# Fitting a nanobody to a strand edge on UPF0201

The surface this binder covers is an acidic β-strand edge, with a helix and short loops beside it. It belongs to the UPF0201 protein GU361_03615 from Thermoprotei.

Target sequence: MQWRVIVEVPLRKTEDEGKILELINKIMDPDEVTIEESGVEKVVIAKARCLSSLSKLFSSLRRERILDATRKRLRSGVKGDTIIFMIHKQALVVGRVSLVDDIRESPLGAVVVKIQYPDPMKVIDWLAPPTSQGKPIYQGGLPENDCVS

Starting binder, a 124-residue nanobody: QVQLQESGGGLVQAGDSLRLSCAASGRTFSIDSMGWFRQAPGKEREFVAGINLRRPIFHYADFVKGRFTISRDNVKNTVYLQMNSLKPEDTAVYYCAATRREIFSSDEEKIDYWGQGTQVTVSS

Folding the sequences together gives this model.
Amino acid sequence: MQWRVIVEVPLRKTEDEGKILELINKIMDPDEVTIEESGVEKVVIAKARCLSSLSKLFSSLRRERILDATRKRLRSGVKGDTIIFMIHKQALVVGRVSLVDDIRESPLGAVVVKIQYPDPMKVIDWLAPPTSQGKPIYQGGLPENDCVS
Amino acid sequence: QVQLQESGGGLVQAGDSLRLSCAASGRTFSIDSMGWFRQAPGKEREFVAGINLRRPIFHYADFVKGRFTISRDNVKNTVYLQMNSLKPEDTAVYYCAATRREIFSSDEEKIDYWGQGTQVTVSS
């Protein structure tokens, strides 16, 4: 099954799985969640069929007024049809979206977001459009074929 | 009180498949997740898999990877463990468990209810 959005969050041995699900719910509405174990490490993997599942992230980026910085980071994270970027785990615990370039910037691991879409720039224009004086220059809509078939 | 009743255990040969069932009864509105642990002779009980009863939230142990699948009946408070490609080391008593937690915990200390167990024996 194909997914538009995949969010992966490492779960430290001392952390509660429910708290990580709460963390994920601050940026996305998942259709499926799986906790996978590998030795002593766990990873919470949340998946969604539709780009619109990121509506909470969409709102947070505007509320925190970080569209320009986010746009730059998202563009640098494009690999083929996929956008990969990381959010600071502990900042997100308190509801603050803070993008990181290096996993070492987030001591408890990073929230890894993967967005899959044939034309990644349309997704970027939707999430983090270019701005002038803090306001979006274009009102990019949700891309066509938001959900996988 | 919640009562858990396992079924589907038995003797099979290596490579076979087996499907375990667990039905919950009693005050089932108070539980949010169900799953399975197992205990082989002379070993500690270990987590196998769990599922949320109302949402598609799954939890799998490492050793299960690709061989076992947990599922539920959307109408009943019943969960299933489909066990494929069984090996002699899968021989154990399989216990159904239930929790009041949204995510079924791999920590047995966080389990609220236990079944009596069903024996699965895989011969070589």

Numbering runs sequentially along each chain, not by an antibody scheme. All structures and outcomes here are computed predictions about the interface, not measurements.

The binder's CDR2 loop pairs with the target strand around V33 and I35, while CDR3 reaches the target's D16, E17, L21, E37 and K42. Each round makes substitutions in the binder and compares the result with the incumbent, the best design so far.

## Round 1: D32→K, R54→K, P56→V, F58→Y

Binder D32 and R54 make no steady contact, while P56 and F58 rest on target E32 and form backbone hydrogen bonds with the strand. Is binding predicted to be better with these substitutions? Yes, better, and this becomes the incumbent.

Neither lysine engages the target, and V56 keeps proline's contacts. Y58 adds a hydrogen bond to E32 and packing on T34. Binder F47 and S106 lose contacts with target E37, and Y58 and Y60 lack the earlier backbone bonds to I35. The hydroxyl or the added positive charge may help, but no substitution can be credited alone.

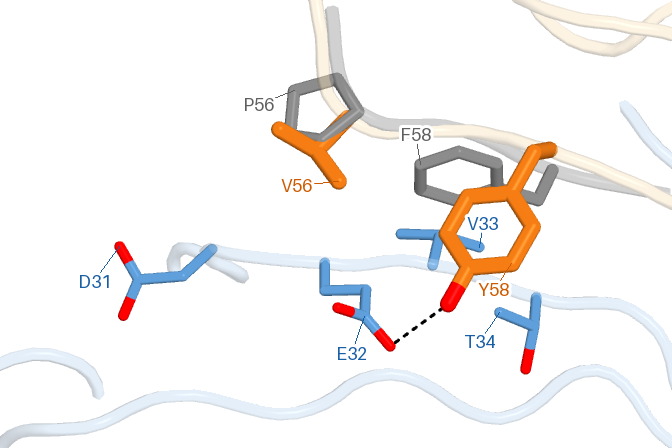
F58→Y and P56→V beside target D31 to T34, with old side chains gray, new ones orange and target residues blue. Each close-up shows one of several predicted models, with close polar atoms joined by dashes; the text follows the consensus of the predictions, so the two can differ.

## Round 2: R55→P

Binder R55 only grazes target L21 and P30. Does proline enhance predicted binding? No, it diminishes it.

P55 makes no steady contact. Binder Y60 regains its backbone bond to I35, but Y58 loses its hydrogen bond to E32, and R101 and K110 lose their salt bridges to target D16. Proline may subtly reshape the loop, besides removing a charge.

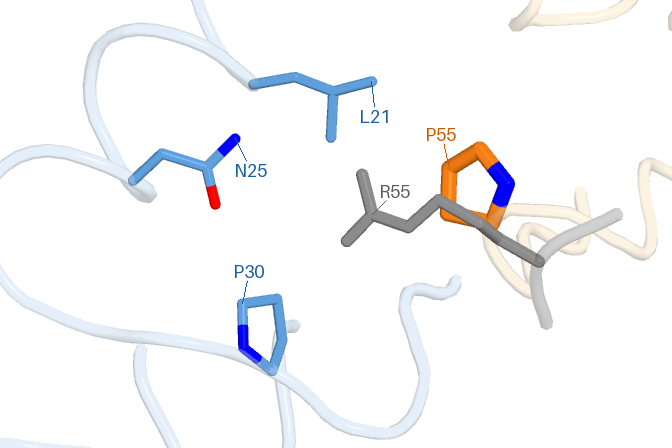
R55→P near target L21, N25 and P30.

## Round 3: H59→Y

Binder H59 lies against target I35. Does predicted binding go up, down or stay flat with tyrosine? Down, sharply.

No reliable pose emerges. The larger ring may not fit where histidine sits.

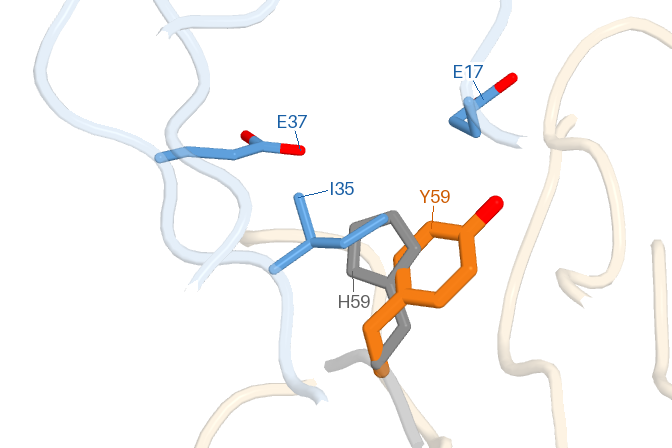
H59→Y with target E17, I35 and E37.

## Round 4: H59→V

How does valine, replacing that histidine against target I35, affect modelled recognition? Recognition suffers badly.

Again the binder cannot be placed with confidence. With both a larger and a smaller residue faring poorly, histidine's particular shape and polarity probably matter.

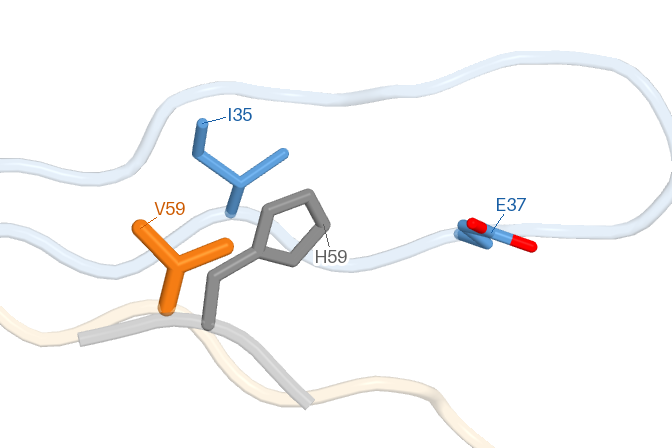
H59→V with target I35 and E37.

## Round 5: R55→H

Binder R55 brushes target L21 and P30. Is predicted binding tighter, looser or the same with histidine? Looser.

H55 has no steady contact, and nothing else changes notably. Both replacements remove a positive charge, so arginine may help by attracting the acidic surface from a distance.

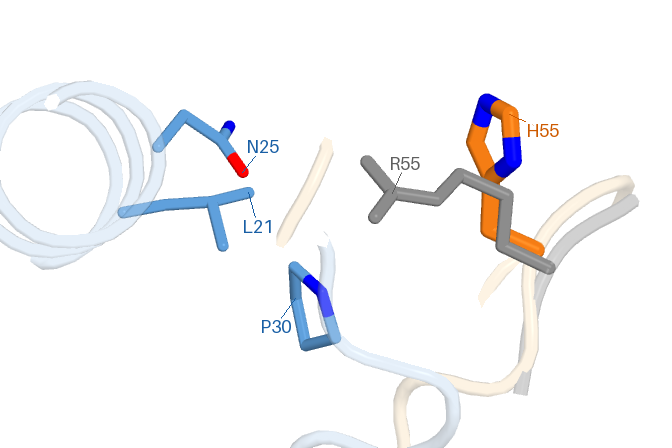
R55→H near target L21, N25 and P30.

## Round 6: V56→K

Binder V56 packs against target E32 and bonds to V33 through its backbone. Is the binder expected to bind better with lysine? Yes, better, and the substitution is carried forward.

K56 keeps both contacts. Binder Y60 recovers its backbone bond to I35, while Y58 gives up its E32 hydrogen bond and T34 packing. No steady salt bridge appears, so the gain may reflect general attraction to target D31 and E32, or better strand pairing.

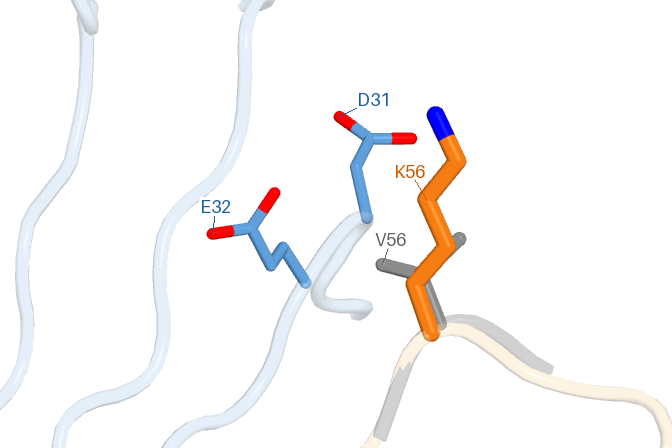
V56→K beside target D31 and E32.

## Round 7: I57→N

Binder I57 sits against target V33. Does asparagine enhance computed binding? No, it greatly diminishes it.

N57 still touches V33, but the binder adopts a different pose. A polar amide is probably a poor partner for this hydrophobic spot.

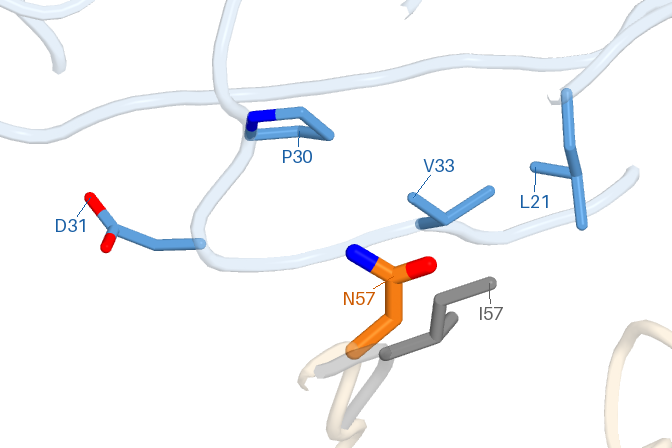
I57→N with target L21, P30, D31 and V33, the old binder laid onto the new pose.

## Round 8: K56→T, Y58→D, I103→T, S106→P

Binder K56 and Y58 rest on target E32, I103 contacts E17, L21 and I35, and S106 hydrogen-bonds to E37 and K42. Is predicted binding up, down or flat? Far down.

There is no dependable pose. The set adds negative charge, shrinks a hydrophobic contact and removes serine's hydroxyl, and any of these could contribute.

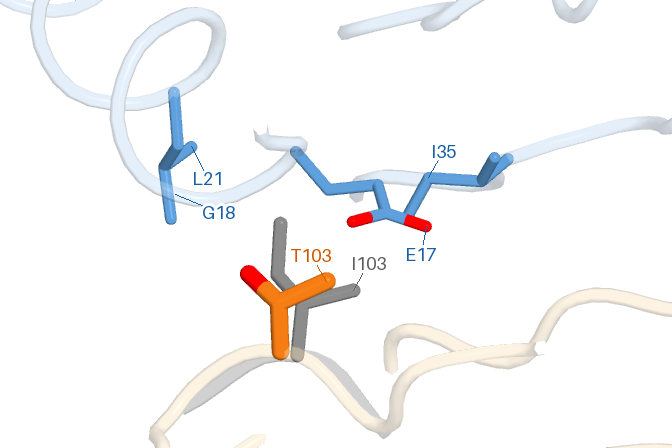
I103→T with target E17, G18, L21 and I35, the variant laid onto the earlier design's pose.

## Round 9: Y58→L

Binder Y58 covers target E32 and forms backbone bonds with V33 and I35. What does leucine do to predicted recognition? Recognition suffers greatly.

L58 keeps the backbone bonds but no longer packs on E32. Binder K56 gains a salt bridge to E32, while Y60 loses its bond to I35. The flat ring seems to supply packing that leucine cannot.

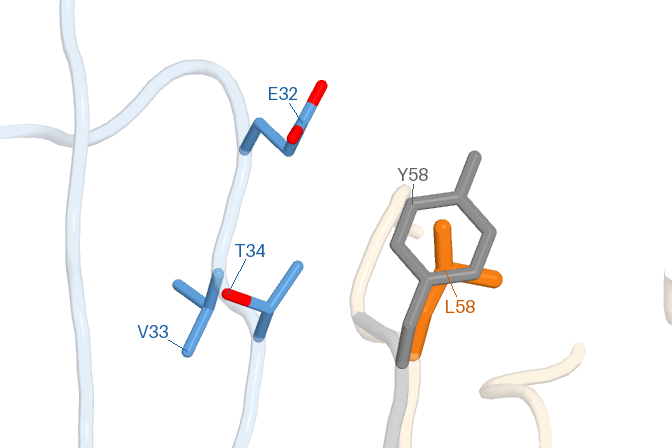
Y58→L over target E32, V33 and T34.

## Round 10: R55→Q, Y58→I, I103→L, K110→N

Binder R55 skims target L21 and P30, Y58 covers E32, I103 meets the helix and I35, and K110 pairs with D16. Is modelled binding tighter, looser or the same? Much looser.

The model finds no convincing pose. Losing the ring and the positive charges are plausible causes, but cannot be separated.

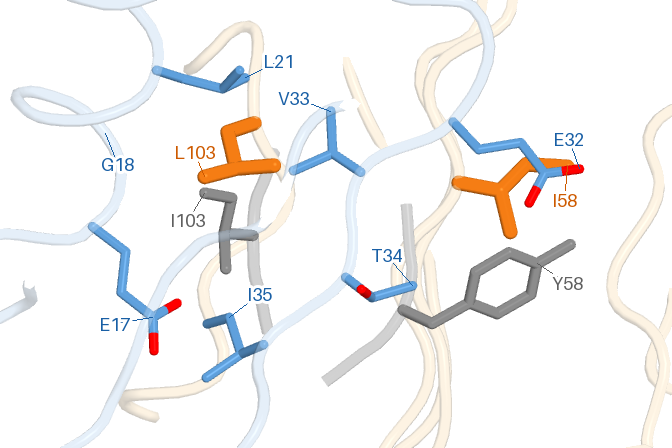
I103→L and Y58→I with target E17, L21, E32 and I35.

## Round 11: F29→S, K56→V, Y58→F, R101→G

Binder F29 has no steady contact, K56 and Y58 lie on target E32, and R101 forms a salt bridge with D16. Is binding predicted to be better after these substitutions? No, far worse.

V56 and F58 still pack on E32, and F58 reaches T34 but lacks the I35 backbone bond. S29 and G101 make no steady contact. The lost salt bridge is a suspect, though this set also undoes round 6.

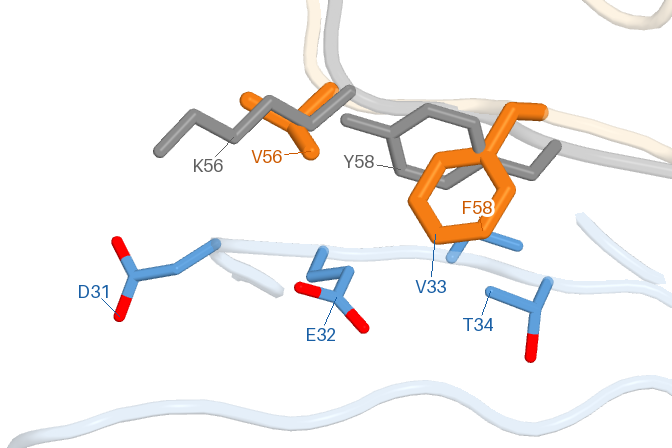
Y58→F and K56→V beside target D31 to T34.

## Round 12: Y58→V

Does valine, in place of the binder's ring over target E32, enhance predicted binding? No, it is heavily diminished.

V58 touches T34 and keeps the V33 backbone bond, but loses E32 and I35. Binder S106 gains a hydrogen bond to target E17. As with leucine, leaving E32 uncovered appears costly.

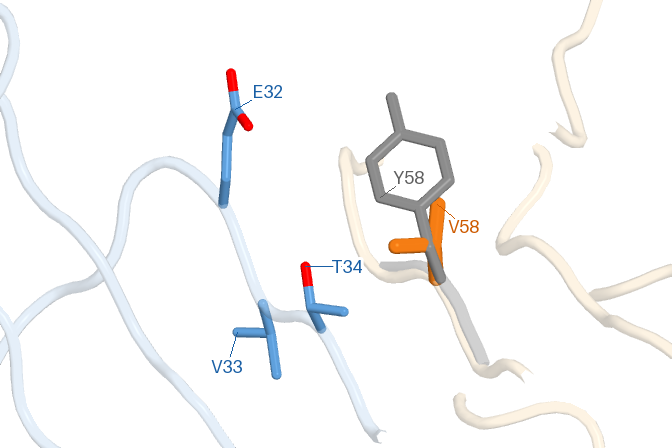
Y58→V over target E32, V33 and T34.

## Round 13: K56→R, Y58→L, S105→H, S106→W

Binder K56 and Y58 contact target E32, S105 just reaches E17, and S106 bonds to E37 and K42. Up, down or flat for computed binding? Steeply down.

No pose is trustworthy. Y58→L is very costly alone, so little can be concluded about the other substitutions.

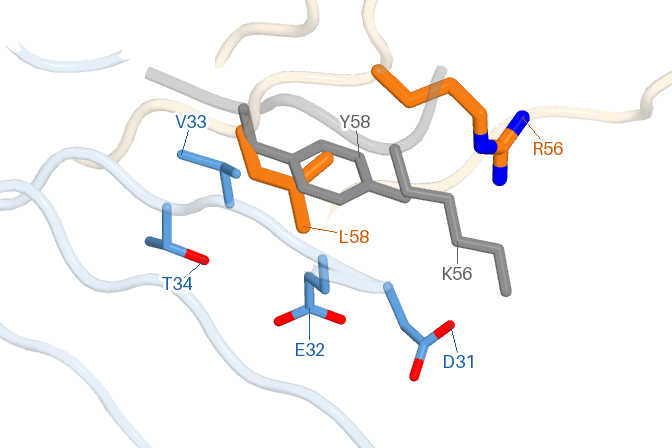
Y58→L and K56→R beside target D31 to T34.

## Round 14: K56→H, R101→Y, I103→L, S106→A

Binder K56 meets target E32, R101 pairs with D16, I103 lies between the helix and I35, and S106 bonds to E37 and K42. How does predicted recognition respond? It suffers severely.

The placement is uncertain even with Y58 intact. This suggests the ring cannot compensate for weakening several other sites together.

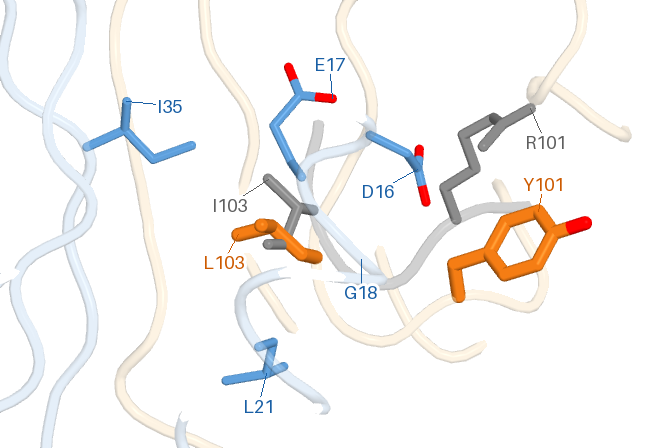
I103→L and R101→Y with target D16, E17, L21 and I35.

## Round 15: Y58→D

With aspartate replacing the binder tyrosine on target E32, is predicted binding tighter, looser or the same? Far looser.

The binder has no well-defined pose. Aspartate removes the ring and probably repels E32 too.

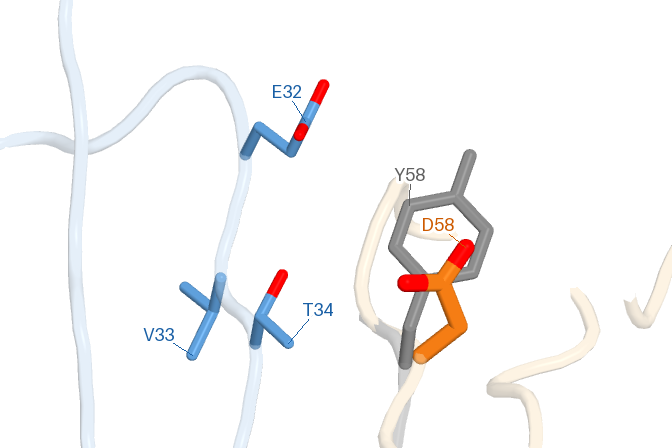
Y58→D with target E32, V33 and T34, the variant laid onto the earlier design's pose.

## Round 16: Y58→Q

Is the binder expected to bind better with glutamine in place of that tyrosine on target E32? No, much worse.

The pose is again unreliable. Glutamine is neutral and can hydrogen-bond, so the missing ring is the likelier problem.

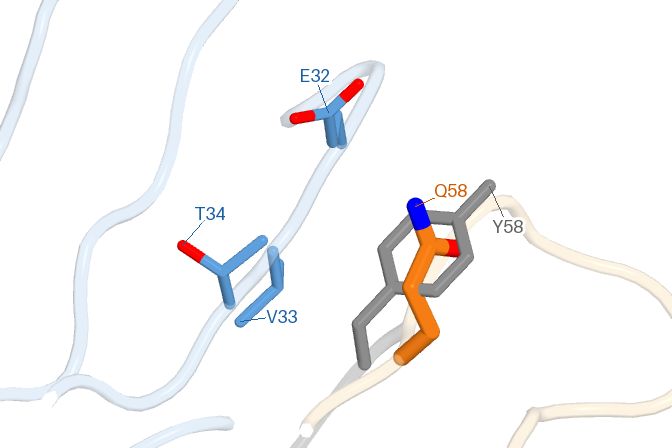
Y58→Q over target E32, V33 and T34.

## Round 17: Y58→S, R101→K, I103→Y, S105→Y

Binder Y58 rests on target E32, R101 pairs with D16, I103 contacts E17, L21 and I35, and S105 grazes E17. Is modelled binding enhanced? No, strongly diminished.

No credible pose results. Losing the ring at 58 could suffice, although the new tyrosines may also crowd the helix.

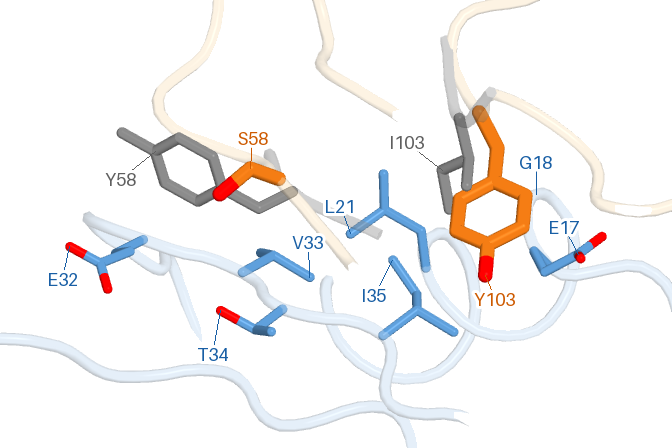
I103→Y and Y58→S with target E17, L21, E32 and I35, the variant laid onto the earlier design's pose.

## Round 18: I57→M

Binder I57 packs against target V33. Does methionine send predicted binding up, down or leave it flat? Down, though less than asparagine does.

M57 keeps V33 and also reaches L21, so the contacts do not explain the decline. Isoleucine's stiffer, β-branched side chain may suit the strand better.

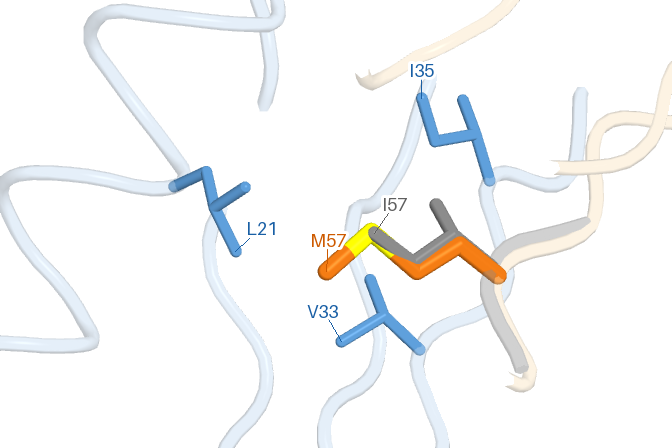
I57→M with target L21, V33 and I35.

## What this target wants

The best design comes from round 6 and carries D32→K, R54→K, P56→K and F58→Y. It is predicted to bind far better than the start, with a confidently modelled interface.

Final sequence: QVQLQESGGGLVQAGDSLRLSCAASGRTFSIKSMGWFRQAPGKEREFVAGINLKRKIYHYADFVKGRFTISRDNVKNTVYLQMNSLKPEDTAVYYCAATRREIFSSDEEKIDYWGQGTQVTVSS

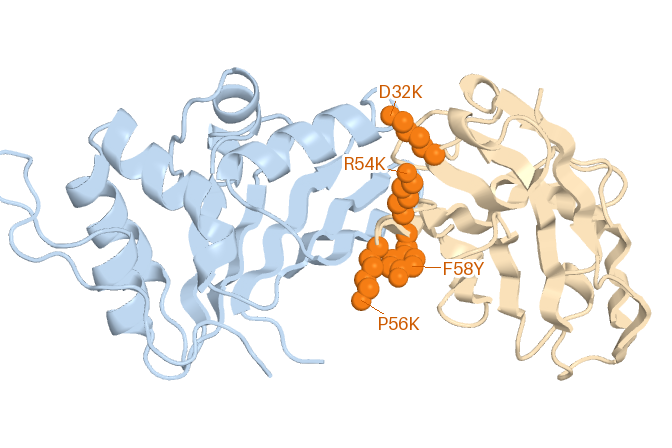
The final complex, with the target pale blue, the binder pale orange and side chains that differ from the start as orange spheres.

The predictions favor a binder that pairs its backbone with the target strand through positions 56, 58 and 60. They prefer lysine at 56 and an aromatic ring at 58, both against target E32, with isoleucine at 57 on V33 and histidine at 59 on I35 and E37. Arginine is preferred at 55 despite its slight contact.

In the binder's CDR3, the best model has R101 and K110 paired with target D16, hydrophobic I103 against E17, L21 and I35, and small, polar S106 bonding to E37 and K42. These positions change only in groups, so their individual needs are less certain.

The predictions argue against aliphatic or non-aromatic polar residues at 58, a polar residue at 57, replacing H59, and stripping positive charge from the face that meets this acidic surface.